A site made of exposed loop backbone and mixed charges asks a binder to replace water with well-placed polar partners while covering the scattered nonpolar surface between them. The target here is a response regulator from Bacteroidota, and the binder is a nanobody. All structures and binding changes below are computed, not measured.

Target sequence: MNENNFPNILIAEDVESNFLYLKAVLSKLNATVFWAKNGLEAVAICNPENAIDLVLMDLQMPEMNGYEATLALKKKYPELPIIAQTAFAMSDDREKAMDVGCDDYLAKPIKSKDLLFVVGKFIKF

Starting nanobody: DVQLQESGGGLVQAGGSLRLSCAASGSFSIFRLRGWWRQAPGKEREFVARIVNKEHPALADSVKGRFTISIDSAENTLALQMNRLKPEDTAVYYCFARRRKEYWGQGTQVTVSS

A model of the two together, with the target as the first chain:
Amino acid sequence: MNENNFPNILIAEDVESNFLYLKAVLSKLNATVFWAKNGLEAVAICNPENAIDLVLMDLQMPEMNGYEATLALKKKYPELPIIAQTAFAMSDDREKAMDVGCDDYLAKPIKSKDLLFVVGKFIKF
Amino acid sequence: DVQLQESGGGLVQAGGSLRLSCAASGSFSIFRLRGWWRQAPGKEREFVARIVNKEHPALADSVKGRFTISIDSAENTLALQMNRLKPEDTAVYYCFARRRKEYWGQGTQVTVSS
């Protein structure tokens, strides 16, 4: 039998209170949660040792923003599911997320029910 | 350990179709992520398609609209339906699965003649 089926989820989010909220919701999935505070950290944390199963990417992080990080990750790991966190009611952000290869999106403010539903598409057996 | 085996490759004329299959020696259902990569002569291996939890596919732009990835009715096989094949689709196609580490098949040759 498999040793461990708990998902490894990376949250790329520069605001700690937002990260802590998302982590608390995802704890219901027994997820091991990794935190990247910017796009460079997100790319670095997605390595074979951490075996990341899914990324929640805030596309509007400062520095190396989430769009740039998504492009880099999809180039290196085209199979990796990436879910965008986008501003509510901004169709340009949704279109840009799909253009850079995001597999789905969540509009802010992110409700716990929507988070669990969208994430569940990629980690539920 | 788990072994992956591809089948369904061969020679086909441009515009034709092929269906590739991949089976695992153990239970394929233990894998959350399953997919296909390909390698043409003299090129680096490139992503073709993957599927997560049987229902969430992603395909490379070069094959979107022509290829479909699925889990067959037996639940132990991964399939790649390849339609409207072009000579540039000629490659060795590799089955791929991931659960903590990566598993690869030996590859099956697909040749598309003009």
């Amino acid at each position: 039998m498999n040793e461990n089926n708990f998902p490894n989820i990376l949250i790329a989010e520069d605001v700690e209170s937002n990260f802590l909220y998302l982590k608390a919701v995802l704890s219901k999935l027994n997820a091991t949660v990794f935190w990247a505070k910017n796009g460079l950290e997100a790319v670095a944390i997605c390595n074979p040792e951490n075996a990341i199963d899914l990324v929640l990417m805030d596309l509007q992080m400062p520095e190396m923003n989430g769009y740039e990080a998504t492009l880099a990750l999809k180039k290196k790991y085209p199979e990796l599911p990436i879910i965008a966190q986008t501003a509510f009611a901004m169709s340009d952000d949704r279109e840009k997320a799909m253009d850079v290869g995001c597999d789905d999106y969540l509009a802010k403010p992110i409700k716990s029910k929507d988070l669990l539903f969208v994430v569940g598409k990629f980690i539920k057996f | 350990d788990v072994q992956l085996q591809e089948s369904g490759g061969g020679l086909v004329q441009a515009g034709g179709s092929l269906r590739l299959s991949c089976a695992a020696s153990g239970s394929f259902s233990i894998f959350r992520l399953r997919g296909w990569w390909r390698q043409a002569p003299g090129k680096e291996r490139e992503f073709v398609a993957r599927i997560v939890n049987k229902e969430h596919p992603a395909l490379a732009d070069s094959v979107k609209g022509r290829f479909t990835i699925s889990i067959d009715s037996a639940e132990n096989t991964l399939a790649l339906q390849m339609n409207r094949l072009k000579p540039e689709d000629t490659a060795v196609y590799y089955c791929f699965a991931r659960r903590r580490k990566e598993y690869w098949g030996q590859g099956t040759q697909v040749t598309v003649s003009s």

Numbering runs sequentially along each chain, not by an antibody scheme. Target residues are labelled as such, and all others belong to the binder. Each mutant is compared with its parent, the best design so far.

## Mutant 1: CDR2

In p.Lys54Arg/p.His56Tyr, the original lysine has no lasting contact, while the histidine rests against target Lys121 and Phe122 and hydrogen-bonds to the former's backbone. Introduced together, the substitutions are predicted to impair binding. No reliable complex emerges, so the cause is unclear.

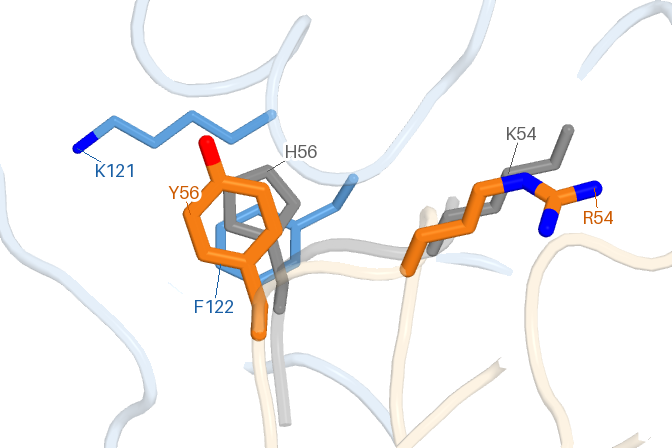
Substitutions p.Lys54Arg/p.His56Tyr beside target Lys121 and Phe122, with old side chains gray, new ones orange and target residues blue. Only one of the repeated predictions is pictured each time, with dashes for its possible hydrogen bonds; a bond that most other predictions lack is treated as absent in the text.

## Mutant 2: adjacent arginines

The pair p.Arg99Ser/p.Arg100Thr shortens Arg99, which grazes the target's N-terminus, and Arg100, which hydrogen-bonds to the backbone of target Phe6. The result is a predicted affinity loss. The new contacts are uncertain, but threonine may be too short to reach that backbone.

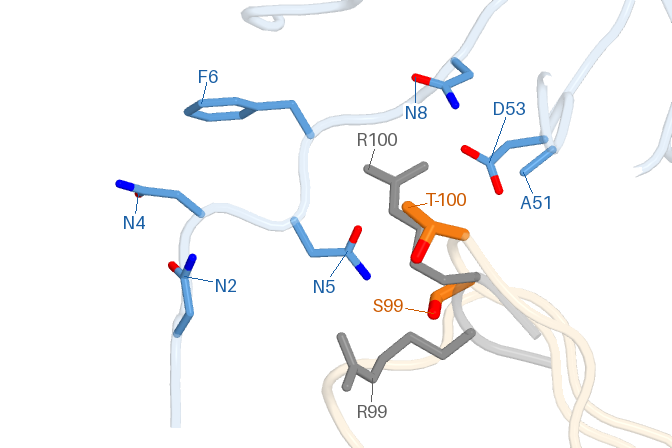
Substitutions p.Arg99Ser/p.Arg100Thr near target Asn4, Asn5 and Phe6.

## Mutant 3: CDR1 and CDR3

With p.Arg32Trp/p.Arg99Ala, the lightly engaged Arg99 changes alongside Arg32, which forms a salt bridge with target Asp53, hydrogen-bonds to the backbone of target Asn5 and lies against target Ile123 and Phe125. This leaves a weaker predicted binder. Its placement is unresolved, though tryptophan may fit poorly among these polar groups.

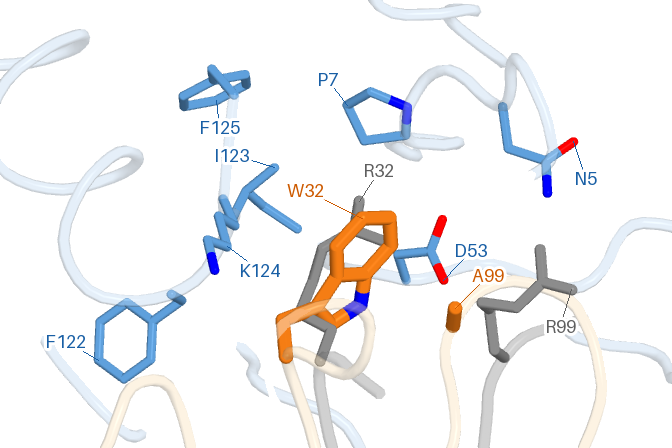
Substitutions p.Arg32Trp/p.Arg99Ala near target Asn5, Asp53 and Ile123.

## Mutant 4: all three loops

The set p.Arg32Trp/p.Val52Thr/p.His56Tyr/p.Arg99Gly alters the partner of target Asp53, the valine and histidine touching target Phe122, and the peripheral Arg99. Computed affinity is lower than the parent's. Without a dependable structure, the bulky tryptophan and a new hydroxyl beside the target's aromatic ring are only suspects.

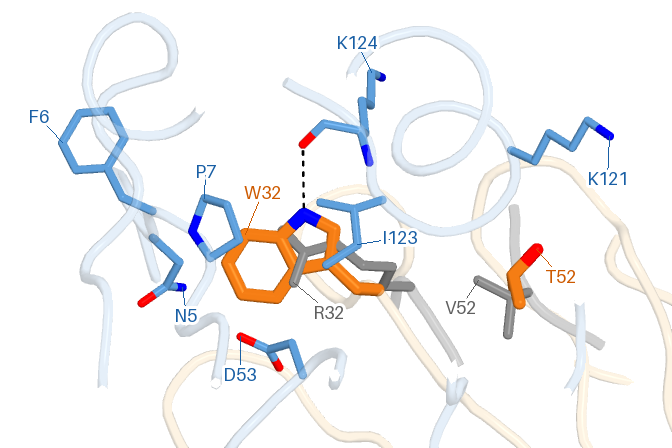
Substitutions p.Arg32Trp/p.Val52Thr near target Asp53, Lys121 and Ile123.

## Mutant 5: redistributing charge

In p.Ser29Lys/p.Arg32Thr/p.Arg50Gln/p.Glu102Trp, Ser29 brushes target Phe125, Arg32 and Arg50 pair with target Asp53 and Asp103 respectively, and Glu102 sits near the like-charged target Glu79. The substitutions are predicted to weaken binding. No clear arrangement results; losing the salt bridges may outweigh any relief from repulsion.

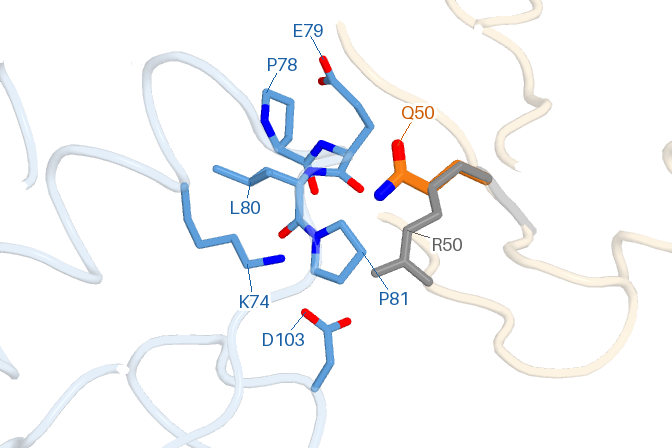
Substitution p.Arg50Gln, laid onto the parent's pose, near target Lys74, Glu79 and Asp103.

## Mutant 6: CDR1 and CDR2

The set p.Arg32His/p.Asn53Trp/p.His56Tyr/p.Ala58Lys again replaces the arginine paired with target Asp53. Asn53 hydrogen-bonds to the backbone of target Lys121, Phe122 and Lys124, His56 touches the same stretch, and Ala58 only just reaches target Asp103. Predicted affinity shows a large gain, and this mutant becomes the parent.

Trp53 now lies across target Phe122, Ile123 and Lys124, with a main-chain hydrogen bond to target Phe122. His32 fits against target Asp53, Ile123 and Lys124, bonding to the last one's backbone. Lys58 forms a salt bridge with target Asp103 despite nearby target Lys74, and Tyr56 leans on target Lys121. The unchanged Lys54 and Arg99 gain bonds to the backbone of target Lys121 and Asn5 respectively. Added burial and the new charge pair probably help, though no substitution is isolated.

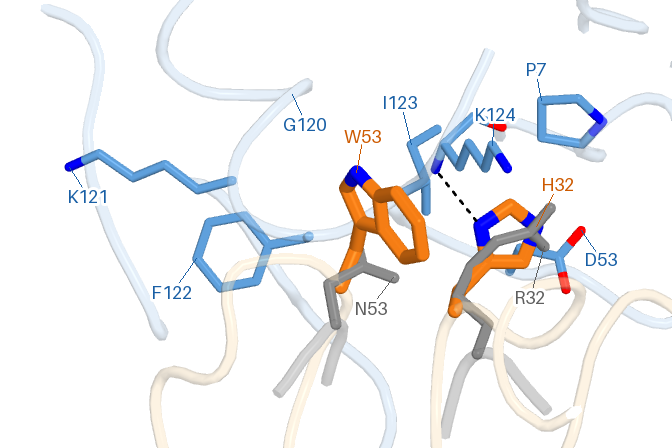
Substitutions p.Arg32His/p.Asn53Trp near target Asp53, Phe122, Ile123 and Lys124.

## Mutant 7: CDR2 and Arg99

In p.Val52Tyr/p.Tyr56Phe/p.Lys58Ala/p.Arg99Ser, the outgoing residues contact, in order, target Phe122, Lys121, Asp103 and the backbone of target Asn5 and Lys124. The nanobody is left a much weaker predicted binder. Its geometry is uncertain, but tyrosine may crowd the valine's space while alanine and serine give up polar contacts.

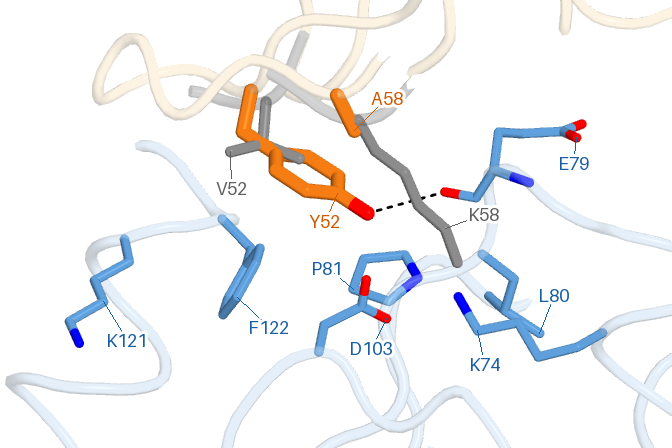
Substitutions p.Val52Tyr/p.Lys58Ala near target Lys74, Asp103 and Phe122.

## Mutant 8: CDR2 and CDR3

The set p.Lys54Asp/p.Tyr56Phe/p.Arg98Pro/p.Arg100Lys changes Lys54 and Tyr56 beside target Lys121, Arg98 paired with target Glu79, and Arg100, which bonds to target Asn8 and the backbone of target Asn4 and Phe6. Against the parent, modelled affinity is far lower. No trustworthy contacts emerge. Proline cannot keep the salt bridge and may distort CDR3, while lysine offers fewer hydrogen-bond donors than arginine.

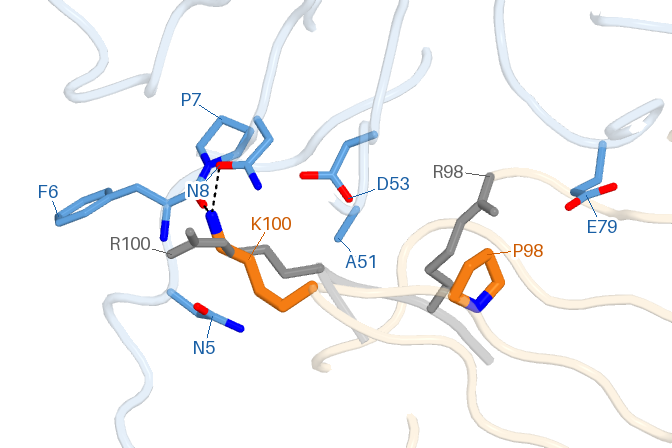
Substitutions p.Arg98Pro/p.Arg100Lys near target Phe6, Asn8 and Glu79.

## Mutant 9: Lys54 and CDR3

In p.Lys54Glu/p.Phe96Tyr/p.Arg99Lys/p.Arg100Tyr, Lys54 touches target Lys121, Phe96 touches target Glu79, and both arginines bond to the target's N-terminal backbone. Together the substitutions severely impair predicted binding. The complex is poorly defined; plausibly, neither lysine nor tyrosine reproduces the hydrogen bonding of arginine's flat guanidinium group.

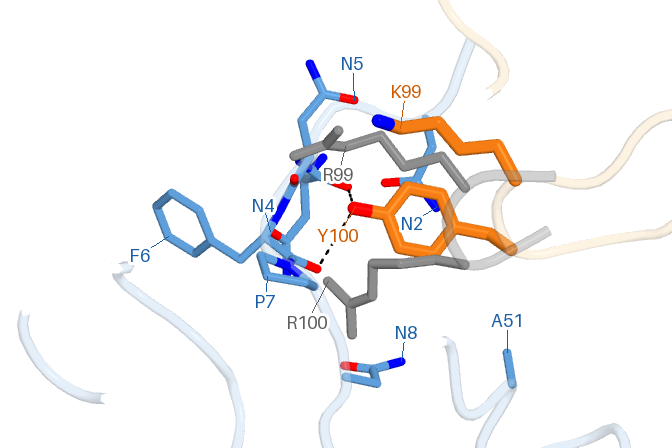
Substitutions p.Arg99Lys/p.Arg100Tyr near target Asn4, Asn5, Phe6 and Asn8.

## Mutant 10: CDR1, Lys54 and Glu102

For p.Phe28Ile/p.Ser29Asp/p.Lys54Thr/p.Glu102Arg, Phe28 has no persistent partner, Ser29 grazes target Lys124, Lys54 contacts target Lys121, and Glu102 faces target Glu79. The outcome is a predicted affinity gain, and all four substitutions are carried forward.

Arg102 turns repulsion into a salt bridge with target Glu79, the likeliest explanation, although it is not tested alone. Thr54 touches target Lys121 and bonds to its backbone, while Ile28 and Asp29 remain peripheral. Elsewhere, Trp53 gains bonds to the backbone of target Gly120 and Ile123. Arg50 loses its bond to the backbone of target Glu79, but also its unfavorable closeness to target Lys74.

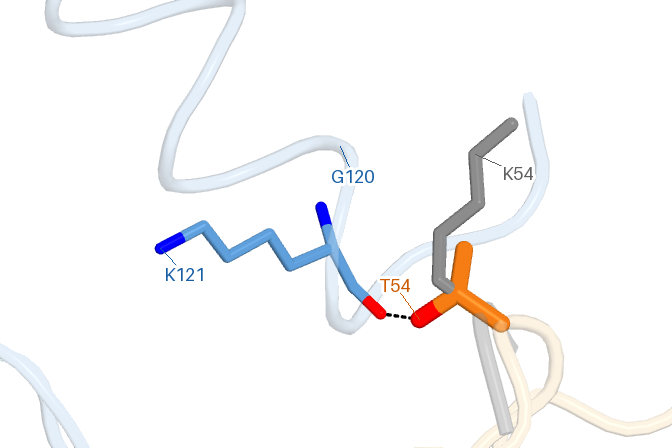
Substitution p.Lys54Thr beside target Gly120 and Lys121.

## Mutant 11: partners of the carboxylates

The set p.His32Gln/p.Arg50Gly/p.Lys58Tyr/p.Arg102Phe replaces the histidine against target Asp53, the basic residues paired with target Asp103, and an arginine paired with target Glu79. It leaves a far weaker binder in the prediction. No convincing placement is found, and the removal of these salt bridges is a likely cause.

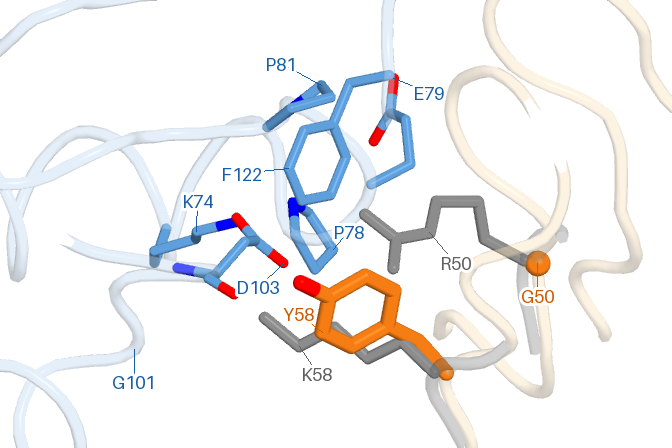
Substitutions p.Arg50Gly/p.Lys58Tyr, laid onto the parent's pose, near target Lys74, Glu79 and Asp103.

## Mutant 12: arginines and aromatics

In p.Arg50Thr/p.Tyr56Phe/p.Phe96Leu/p.Arg100Lys, Arg50 pairs with target Asp103, Tyr56 now lacks a stable contact, Phe96 meets target Glu79, and Arg100 bonds to the backbone of target Glu3 and Asn4. Computed affinity falls far below the parent's. The new interface is unresolved, but threonine forfeits a salt bridge, and charge alone may not suffice at position 100.

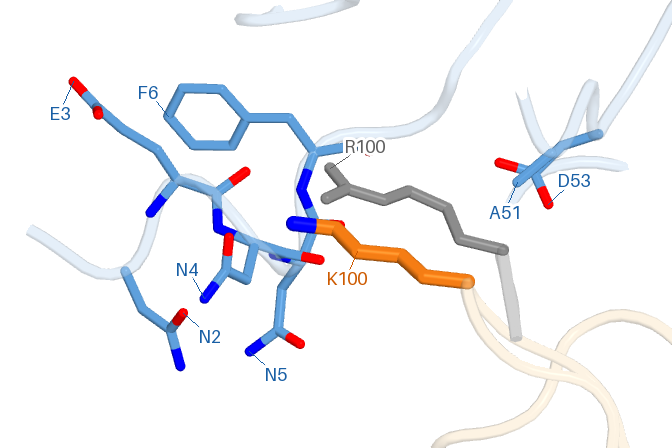
Substitution p.Arg100Lys, laid onto the parent's pose, near target Glu3, Asn4 and Asp53.

## Mutant 13: glutamates and a glutamine

With p.Asp29Glu/p.Trp53Glu/p.Thr54Gln/p.Arg102Glu, the first three positions lie along target Gly120 to Lys124, and Arg102 pairs with target Glu79. These substitutions are expected to impair binding greatly. Although no firm structure results, glutamate probably sacrifices the tryptophan's broad packing and restores repulsion at position 102.

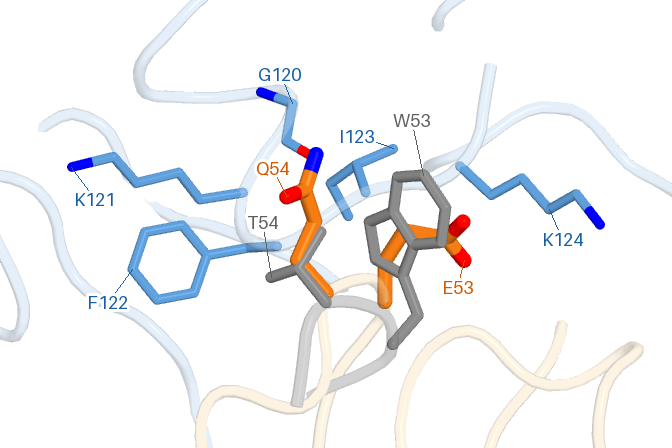
Substitutions p.Trp53Glu/p.Thr54Gln along target Gly120 to Lys124.

## Mutant 14: Asp29 and three arginines

The set p.Asp29Gly/p.Arg50Leu/p.Arg99Asp/p.Arg100His changes a glancing contact with target Lys124, a salt bridge to target Asp103, and the arginines holding the target's N-terminal backbone. It brings a large predicted affinity loss. New contacts cannot be assigned, but leucine cannot pair with a carboxylate, and aspartate is probably a poor partner for backbone carbonyls.

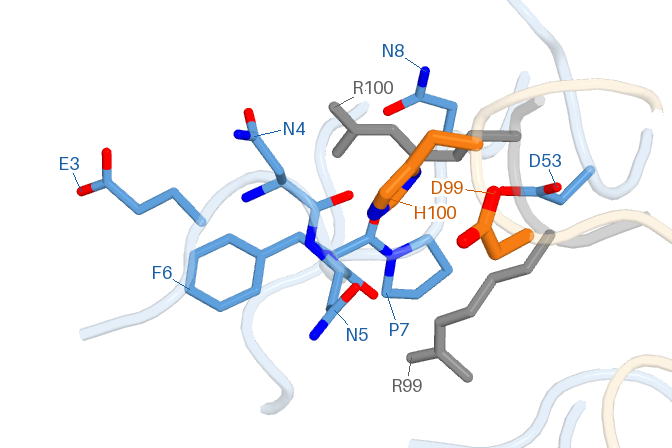
Substitutions p.Arg99Asp/p.Arg100His, laid onto the parent's pose, near target Glu3, Asn4 and Asn5.

## Mutant 15: methionines in CDR1

In p.Leu33Met/p.Arg34Met, Leu33 rests against target Glu79 and Pro81, while Arg34 has no consistent contact. The pair leaves a stronger predicted binder, which becomes the parent. Met33 touches the same residues as leucine, and Met34 still has no regular partner, so the contacts do not explain the gain.

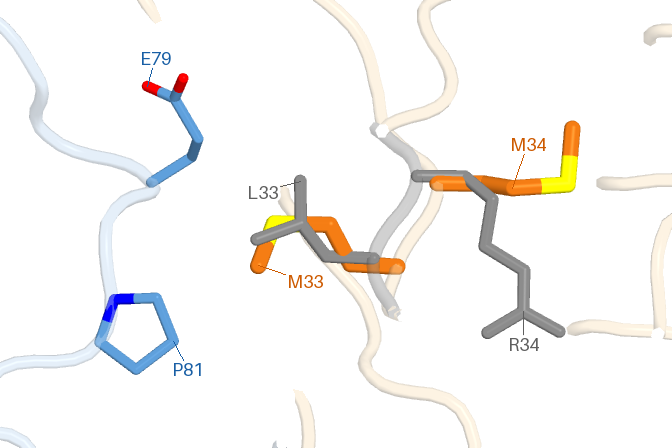
Substitutions p.Leu33Met/p.Arg34Met with target Glu79 and Pro81.

## Mutant 16: CDR2 and Phe96

In p.Trp53Phe/p.Thr54Ile/p.Tyr56Ile/p.Phe96Glu, Trp53 and Thr54 bond to the target's C-terminal backbone, Tyr56 has no settled contact, and Phe96 lies against target Glu79. Predicted affinity is far lower than the parent's. The binding mode is uncertain, but phenylalanine and isoleucine lack side-chain hydrogen-bond donors, and Glu96 may repel target Glu79.

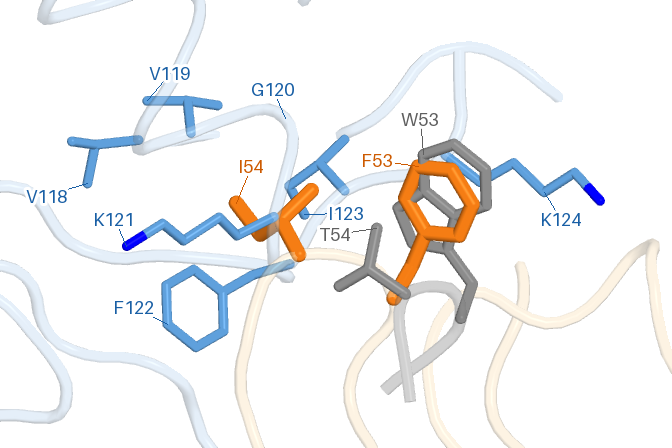
Substitutions p.Trp53Phe/p.Thr54Ile, laid onto the parent's pose, along target Gly120 to Lys124.

## What the target asks of a binder

The best design combines the substitutions of mutants 6, 10 and 15. Its interface is confidently modelled, and it is predicted to bind far better than the starting nanobody.

Final sequence: DVQLQESGGGLVQAGGSLRLSCAASGSIDIFHMMGWWRQAPGKEREFVARIVWTEYPKLADSVKGRFTISIDSAENTLALQMNRLKPEDTAVYYCFARRRKRYWGQGTQVTVSS

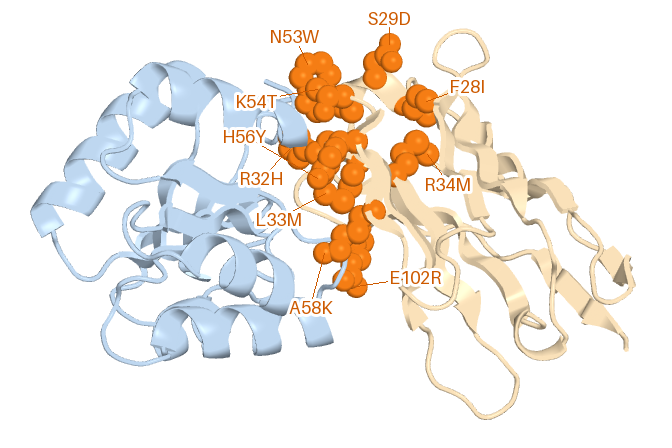
The whole final complex, with the target pale blue, the binder pale orange and side chains that differ from the start as orange spheres.

The predictions favor positive charge opposite the target's carboxylates: Arg50 and Lys58 at target Asp103, and Arg98 and Arg102 at target Glu79. Nonpolar Met33, Trp37, Phe47 and Phe96 cover the loop containing target Pro78, Glu79 and Pro81.

They also favor side chains that both pack and hydrogen-bond to exposed backbone. His32, Trp53 and Thr54 do this along target Gly120 to Lys124, with compact Val52 against target Phe122, while Arg99 and Arg100 serve the target's N-terminal loop. Positions 28, 34 and 56 end with no lasting target contact.

The predictions argue against acidic residues near target Glu79, removing the partners of target Asp103, or replacing Trp53 or the CDR3 arginines, even with similar residues. Because every mutant changes several positions, these preferences are inferred from combinations, and none is established for a single residue.